Substitutions in a helical minibinder against YbeY

The surface covered by the binder lay across several strands, a neighbouring helix and nearby loops of the target, endoribonuclease YbeY from Nitrospirota. The strands mixed hydrophobic side chains with charged and polar ones, the helix presented arginines beside a leucine and a tyrosine, and the loops were rich in leucine. The binder was a helical miniprotein of 73 residues. All structures and outcomes described here were computed predictions, and none was measured.

Target sequence: MNIELRNLQKKHKVDERMIKGKARTILTLCGLDNTELSILIVNNKRIRRLNKRYRGIDRPTDVLAFPLTLSLSPLGRGKGEGKKEEGLLGDIVISMEKAHRQAEEQGHSPNTELLFLLTHGILHLIGYDHEISSLEEKRMKRKENFIISRI

Starting binder sequence: MDEFLKKAEEIRELVKNVKNPEQLREAAKKARELQEEFLIFLLNGGDEKAAKIEEPALDKLFFDLGRAIEERQ

Predicted structure:
Amino acid sequence: MNIELRNLQKKHKVDERMIKGKARTILTLCGLDNTELSILIVNNKRIRRLNKRYRGIDRPTDVLAFPLTLSLSPLGRGKGEGKKEEGLLGDIVISMEKAHRQAEEQGHSPNTELLFLLTHGILHLIGYDHEISSLEEKRMKRKENFIISRI
Amino acid sequence: MDEFLKKAEEIRELVKNVKNPEQLREAAKKARELQEEFLIFLLNGGDEKAAKIEEPALDKLFFDLGRAIEERQ
């Protein structure tokens, strides 16, 4: 299991060791012990560029996930539990500015919010998609809650 | 930009010639590293330079590489 993290913003302090350690735990809880993940921590300006290019929305967002391999079965995108995800997952891009703002709104620490966004991004990489249907939204939420309670 | 396309084509050929799971894993690693390099390029304002290159073609290329890797598994 190899987790790479690049901090591309300087405004907010980032505990890189904690984030990488928790990402490893999240992947293990998903049964993805033999995978590689890349995490990019950025600011609002930079994630806005990606959001506009890939989603057509010209504003910042909190997290974007860029899967490289869809080693997902026909159960994959938004249907399955993400089992048998081996090899490469892809990249997760998180805005630290959004994480801080959302943490303040939710009444918890920026680190707690960052871990939620990381979990959300990983689940997207393995094929969960809350935008497909209310059933898929509930499946994703249940998996998120399971993971969050254990990290 | 032509460098990303050249690297992606090299990876596609590598996947095409894969004979065992270790070679496939190595090709998948190269593909992820290339996608990360491309994302960092875009994050650094590469959109202006890439406007002269068909960016949708690169998006399709990364998608096709992902599918090719999946089919060889």

At the start, the binder's second helix supplied most of the contacts. Its R32, Q35 and E36 made polar contacts with the target's strands, while its L39, I40, L42 and L43 formed a hydrophobic patch reaching from those strands to the target's helix. From the third helix, binder E55 and D59 met target R53 and Y54, respectively. Each round was built on the baseline, meaning the best design up to that point, and compared with it. All substitutions were in the binder.

Round 1. E33K, L43A and A51L together were predicted to improve binding. Binder E33 had lacked a steady partner, whereas K33 formed a salt bridge with target E4. Further along the second helix, A43 gave up the leucine's contact with target V42 but still rested against R46 and L50 and kept the backbone hydrogen bond to R49. Position 51, in the third helix, made no lasting contact before or after. The new charge pair was a plausible contributor, though its effect was not isolated. All three substitutions entered the baseline.

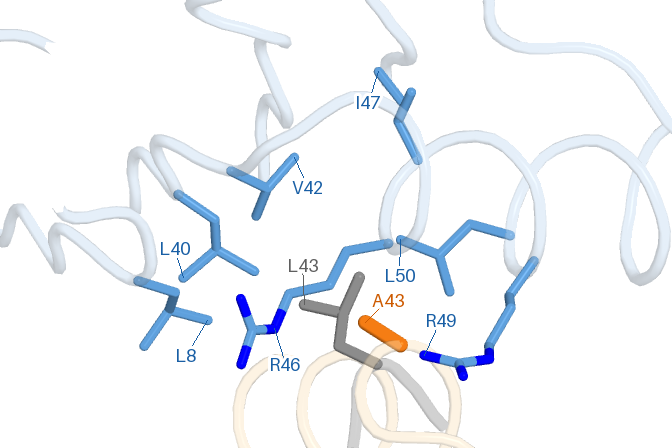
L43A beside target V42, R46, R49 and L50, with the old side chain in gray, the new one in orange and target residues in blue. Only one of the repeated predictions is pictured each time, with dashes for its possible hydrogen bonds; some don't hold up in repeat predictions, and the text doesn't count them.

Round 2. The combination of E36L, L42Y and A43Y ranked far worse and was dropped. In the baseline, binder E36 hydrogen-bonded to target S38, binder L42 lay against target Y54, and binder A43 sat by target R46 and L50. The variant could not be placed reliably, so its contacts were unknown. Losing a polar bond while adding two adjacent aromatic rings may have spoiled the fit.

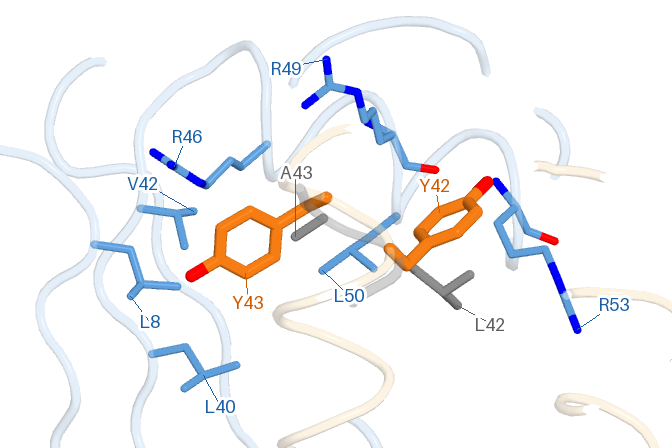
A43Y and L42Y laid onto the baseline pose, near target R46, R49, L50 and R53.

Round 3. L24V, Q35E and E48R were predicted to weaken binding greatly, and the baseline stood. No dependable pose emerged. Binder L24 had made no steady contact, but Q35 had hydrogen-bonded to target D91 and the backbone of F66, and binder E48 had paired with target R53. Glutamate lacks glutamine's amide donor and would face an aspartate, while the new arginine would face another arginine. Either mismatch could have contributed.

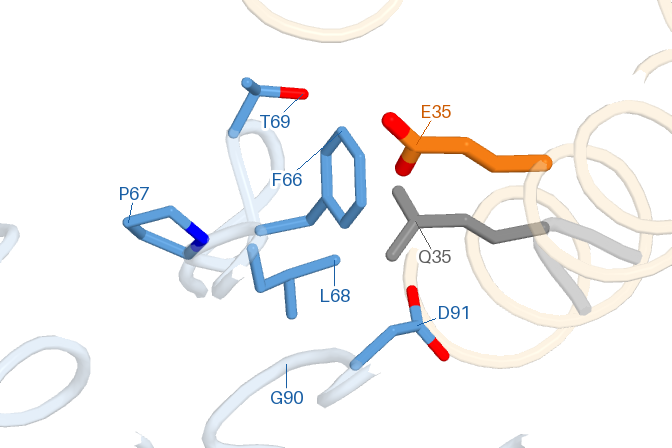
Q35E with target F66, L68 and D91.

Round 4. A43K alone ranked far worse and was not kept. The alanine had been tucked against target R46 and L50, with its backbone bonded to R49, whereas the lysine variant had no trustworthy placement. Leucine had occupied this site in the starting complex, so size alone seemed an incomplete explanation. Positive charge next to two target arginines was a likely additional cost.

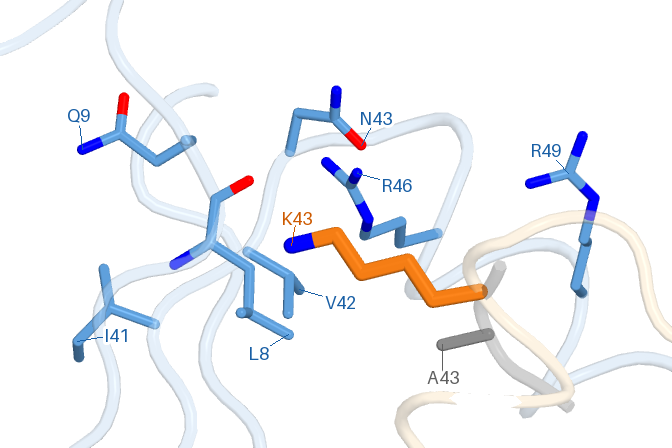
A43K overlaid on the baseline pose, with target V42, R46 and R49.

Round 5. With P21L, E36G and L39M, predicted binding was severely impaired, so none was retained. The pose became uncertain. Binder P21 had no regular partner, while E36 had contacted target S38 and L40, and binder L39 had nestled against target Y54, F66 and D91. Glycine removes the side chain and tends to destabilize a helix, and methionine is more flexible than leucine. Both may have loosened the middle of the interface.

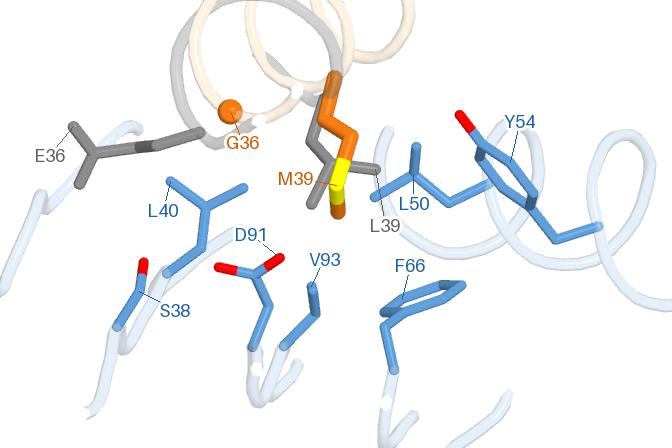
L39M and E36G among target S38, L40, Y54, F66 and D91.

Round 6. Pairing K29F with A43R gave a far worse ranking and left the baseline unchanged. No convincing complex was modelled. Phenylalanine could not preserve the salt bridge from binder K29 to target E36, and arginine at binder position 43 would bring positive charge toward target R46 and R49. This agreed with the lysine result, although the two substitutions could not be judged separately.

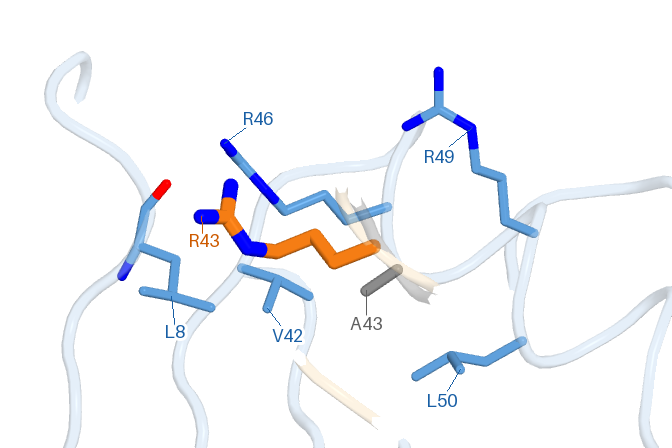
A43R placed on the baseline pose beside target R46, R49 and L50.

Round 7. A28Q left predicted binding about the same. In the second helix, the alanine had touched target L89, and the glutamine touched neighbouring L88 instead. Binder R32 and L42 gained packing against target L68 and R53, respectively, while binder L39 lost contact with target Y54 and binder D59 lost a salt bridge to target R53. These changes may have offset one another. The baseline kept alanine.

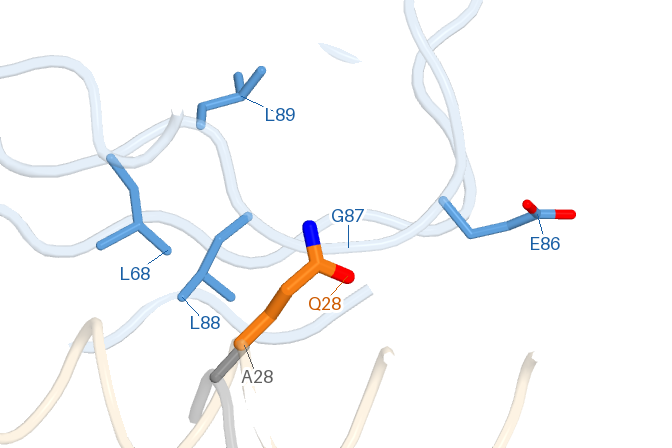
A28Q next to target L68, L88 and L89.

Round 8. At the same position, A28W was predicted to weaken binding sharply and was discarded. Where the alanine had met target L89, no contacts could be assigned to tryptophan because the pose was unreliable. The space beside that part of the target apparently accommodated a methyl group or a flexible glutamine, but perhaps not a large, rigid ring system.

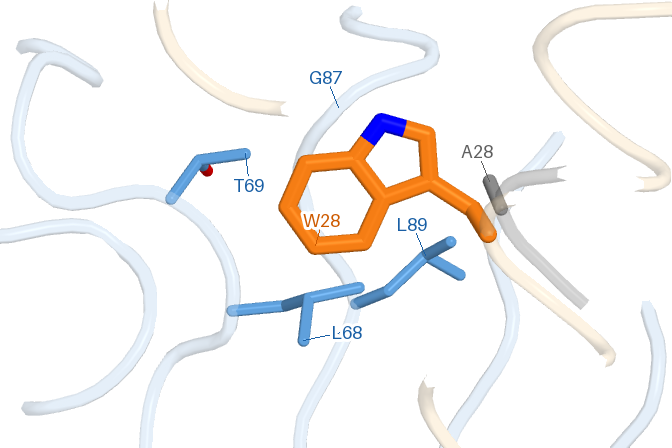
A28W laid onto the baseline pose near target L68, G87 and L89.

Round 9. L24F, L39Y and A43G ranked far worse as a set and were not adopted. The variant lacked a credible pose. Binder L24 had not been a steady contact, but tyrosine at position 39 would add bulk and a hydroxyl where leucine had fitted against target Y54, F66 and D91. Glycine at position 43 removed the methyl group facing target R46 and L50. Crowding or a less stable helix could have been responsible.

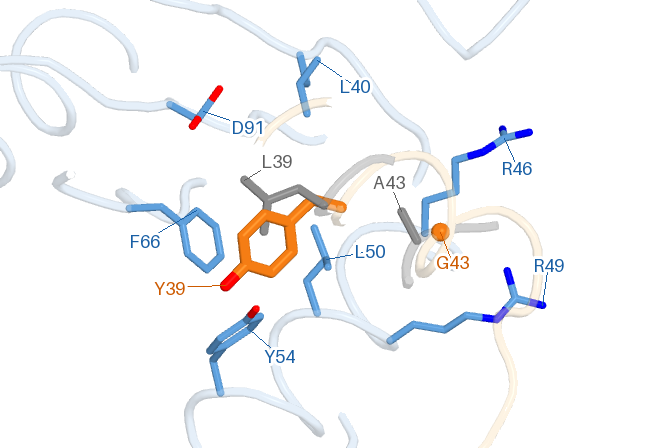
L39Y and A43G superimposed on the baseline pose, with target R46, L50, Y54, F66 and D91.

Round 10. G45Q with E48D was predicted to impair binding, and both were set aside. In the binder's loop, G45 had only grazed target R49, whereas Q45 made a backbone hydrogen bond to it. Binder D47 also gained a salt bridge to that arginine. However, D48 lost the packing and salt bridge that E48 had made with target R53, perhaps because aspartate is one carbon shorter. Packing against target E36, L70 and L89 also fell away.

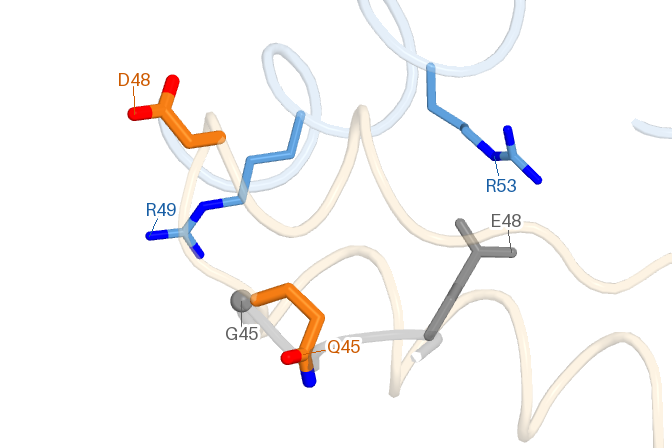
G45Q and E48D with target R49 and R53.

Round 11. L42V and F63I together ranked better. The pose shifted, and V42 settled against target L50 and R53, where the leucine had contacted Y54. In the third helix, I63 did not keep the phenylalanine's contact with target L70. Binder L51 now reached target R53, binder E55 hydrogen-bonded to target Y54, and binder R32 touched target L68, while losses included the bond from binder Q35 to the backbone of target F66. The smaller side chains may have let the helices reseat more favorably. Both substitutions were carried forward.

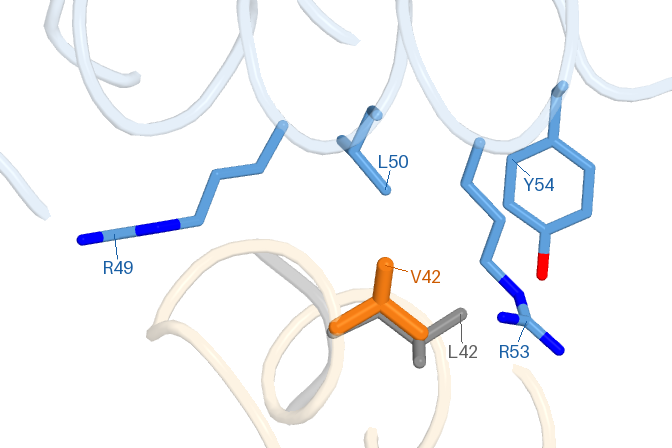
L42V beside target L50, R53 and Y54.

Round 12. R25Y, R32K and E55F were predicted to weaken binding substantially, so the baseline held. Each removed salt bridges: binder R25 had paired with target E86, binder R32 with target E4 and E36, and binder E55 with target R53. The replacements all found contacts, with Y25 hydrogen-bonding to target E36, K32 bonding to target S38 amid several leucines, and F55 lying against target R53 and Y54. Binder E36 meanwhile lost its links to target R6 and S38. The new contacts apparently did not compensate for the disrupted charge network.

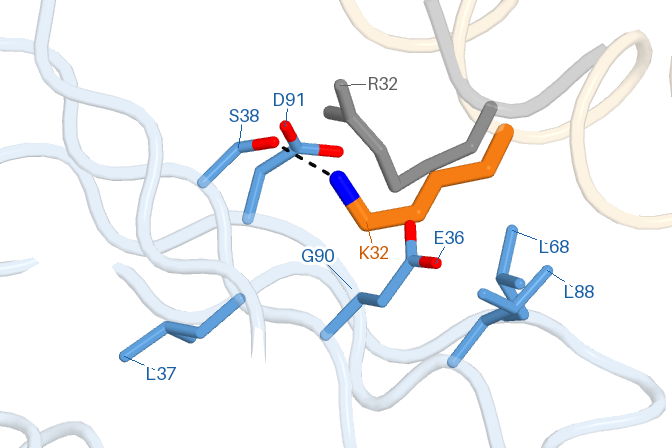
R32K among target E36, S38, L68 and L88.

Round 13. A variant carrying K33N, E36Y and L39Y ranked far worse and went no further. N33 lost the salt bridge to target E4. Y36 traded the glutamate's bonds to target R6 and S38 for hydrogen bonds to the backbone of R6 and I39, and binder Y39 added target L50 to the leucine's contacts. Elsewhere, binder R32 lost its bridge to target E4 and binder Q35 its bond to target D91. The rings could therefore be accommodated, but possibly at the expense of the surrounding polar contacts.

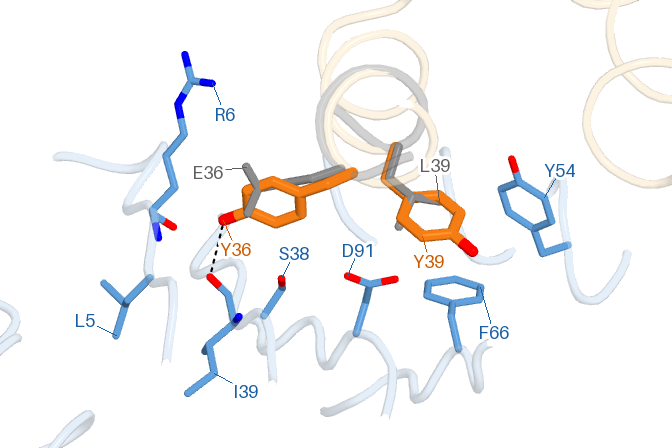
E36Y and L39Y with target R6, S38, I39, Y54, F66 and D91.

Round 14. The single substitution E55H was predicted to impair binding heavily and was rejected. Glutamate had formed a salt bridge with target R53 and a hydrogen bond with Y54, whereas histidine merely leaned on R53. Binder Q35 regained its bond to the backbone of target F66 without rescuing the result. This isolated change suggested that the site favored a carboxylate, which a mostly neutral ring could not replace.

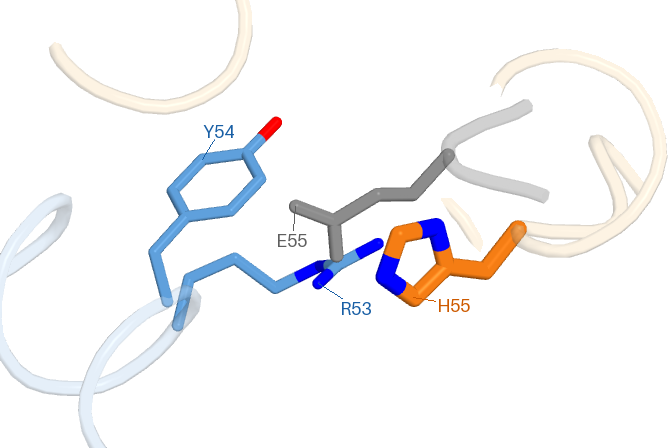
E55H beside target R53 and Y54, with the old binder laid onto the new pose.

Round 15. R25I plus V42Y ranked far worse, and neither was kept. I25 retained contact with target L75 but lost the arginine's salt bridge to E86 and its contact with R77. Binder Y42 still met target L50 and R53 and added packing and a backbone hydrogen bond to R49. That arginine also gained a bond to the backbone of binder G46 but lost the one to A43. The missing charge pair or the rearrangement around the ring may have outweighed the gains.

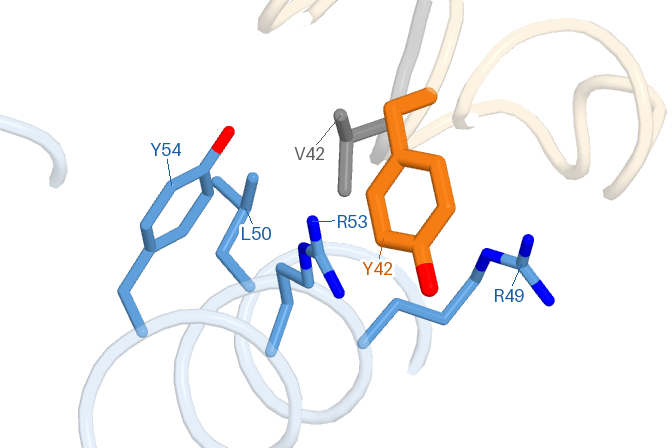
V42Y with target R49, L50, R53 and Y54.

Round 16. L24K and E55M were predicted to weaken binding by a wide margin, leaving the baseline as it was. Binder L24 had by now been resting on target L75, and binder E55 had engaged target R53 and Y54. Neither replacement held a steady contact, the pose moved, and binder K33 came close to the like-charged target R6. The result was consistent with a preference for glutamate at position 55, though the lost leucine contact may also have mattered.

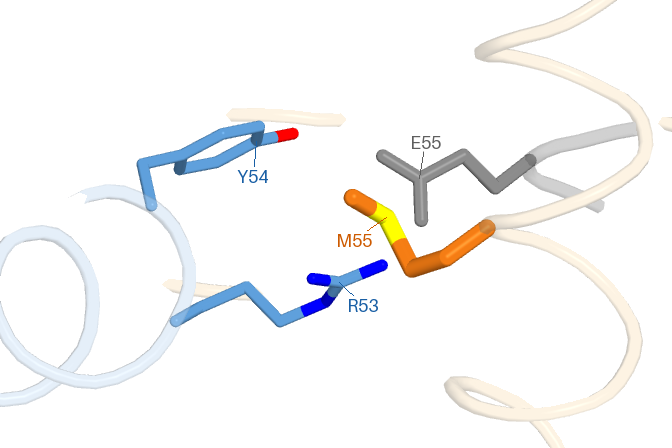
E55M near target R53 and Y54.

Round 17. K52N was predicted to strengthen binding. The lysine, in the third helix, had no stable partner, whereas asparagine hydrogen-bonded to target R53. A neutral amide can accept a hydrogen bond from arginine, and removing a nearby positive charge may have helped too. The substitution joined the baseline.

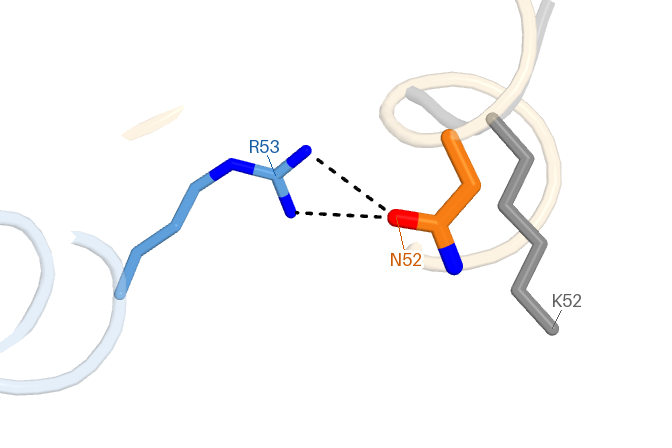
K52N beside target R53.

The design from round 17 was the best overall and ranked far better than the start, with a confidently predicted interface. It carried E33K, L42V, L43A, A51L, K52N and F63I.

Final binder sequence: MDEFLKKAEEIRELVKNVKNPEQLREAAKKARKLQEEFLIFVANGGDEKALNIEEPALDKLFIDLGRAIEERQ

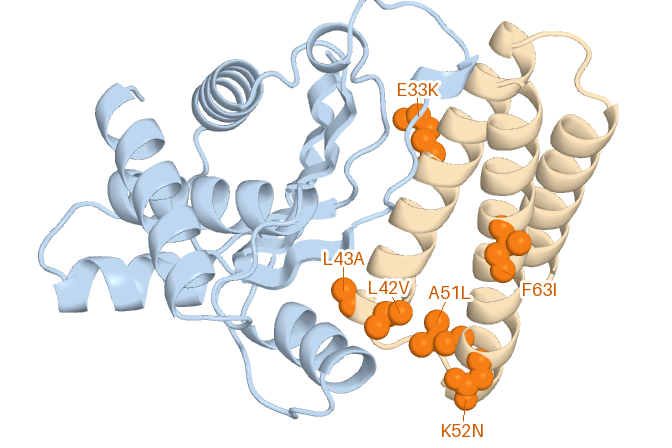
The whole final complex, with the target in pale blue, the binder in pale orange and side chains that differ from the start as orange spheres.

The predictions favored a binder with charges matched to each end of the site. At the acidic end, binder R25, K29, R32 and K33 supplied positive partners for target E86, E36 and E4. At the basic end, target R53 was met by binder E55, N52 and L51, offering a carboxylate, an amide and a hydrophobic surface. Positions 52 and 55 had direct support from single substitutions.

Between these ends, the favored designs kept polar side chains at binder Q35, facing target D91, and binder E36, facing target R6 and S38. Aliphatic L39 and I40 on the binder covered target F66, L8 and L40, while compact V42 and A43 on the binder fitted against the target's helix. Binder P21, L24, F62, L65 and I69 added hydrophobic contact along target L68 to L75. Most of these preferences were less certain, since they rested on grouped substitutions or on the modelled contacts alone.

The predictions argued against positive charge at binder position 43, tryptophan at 28 and loss of the carboxylate at 55. Every combination that put tyrosine at 36, 39, 42 or 43, or introduced glycine into the second helix, also ranked far worse. On this surface, they favored compact packing with the polar network intact over larger side chains that gained contact as that network was lost.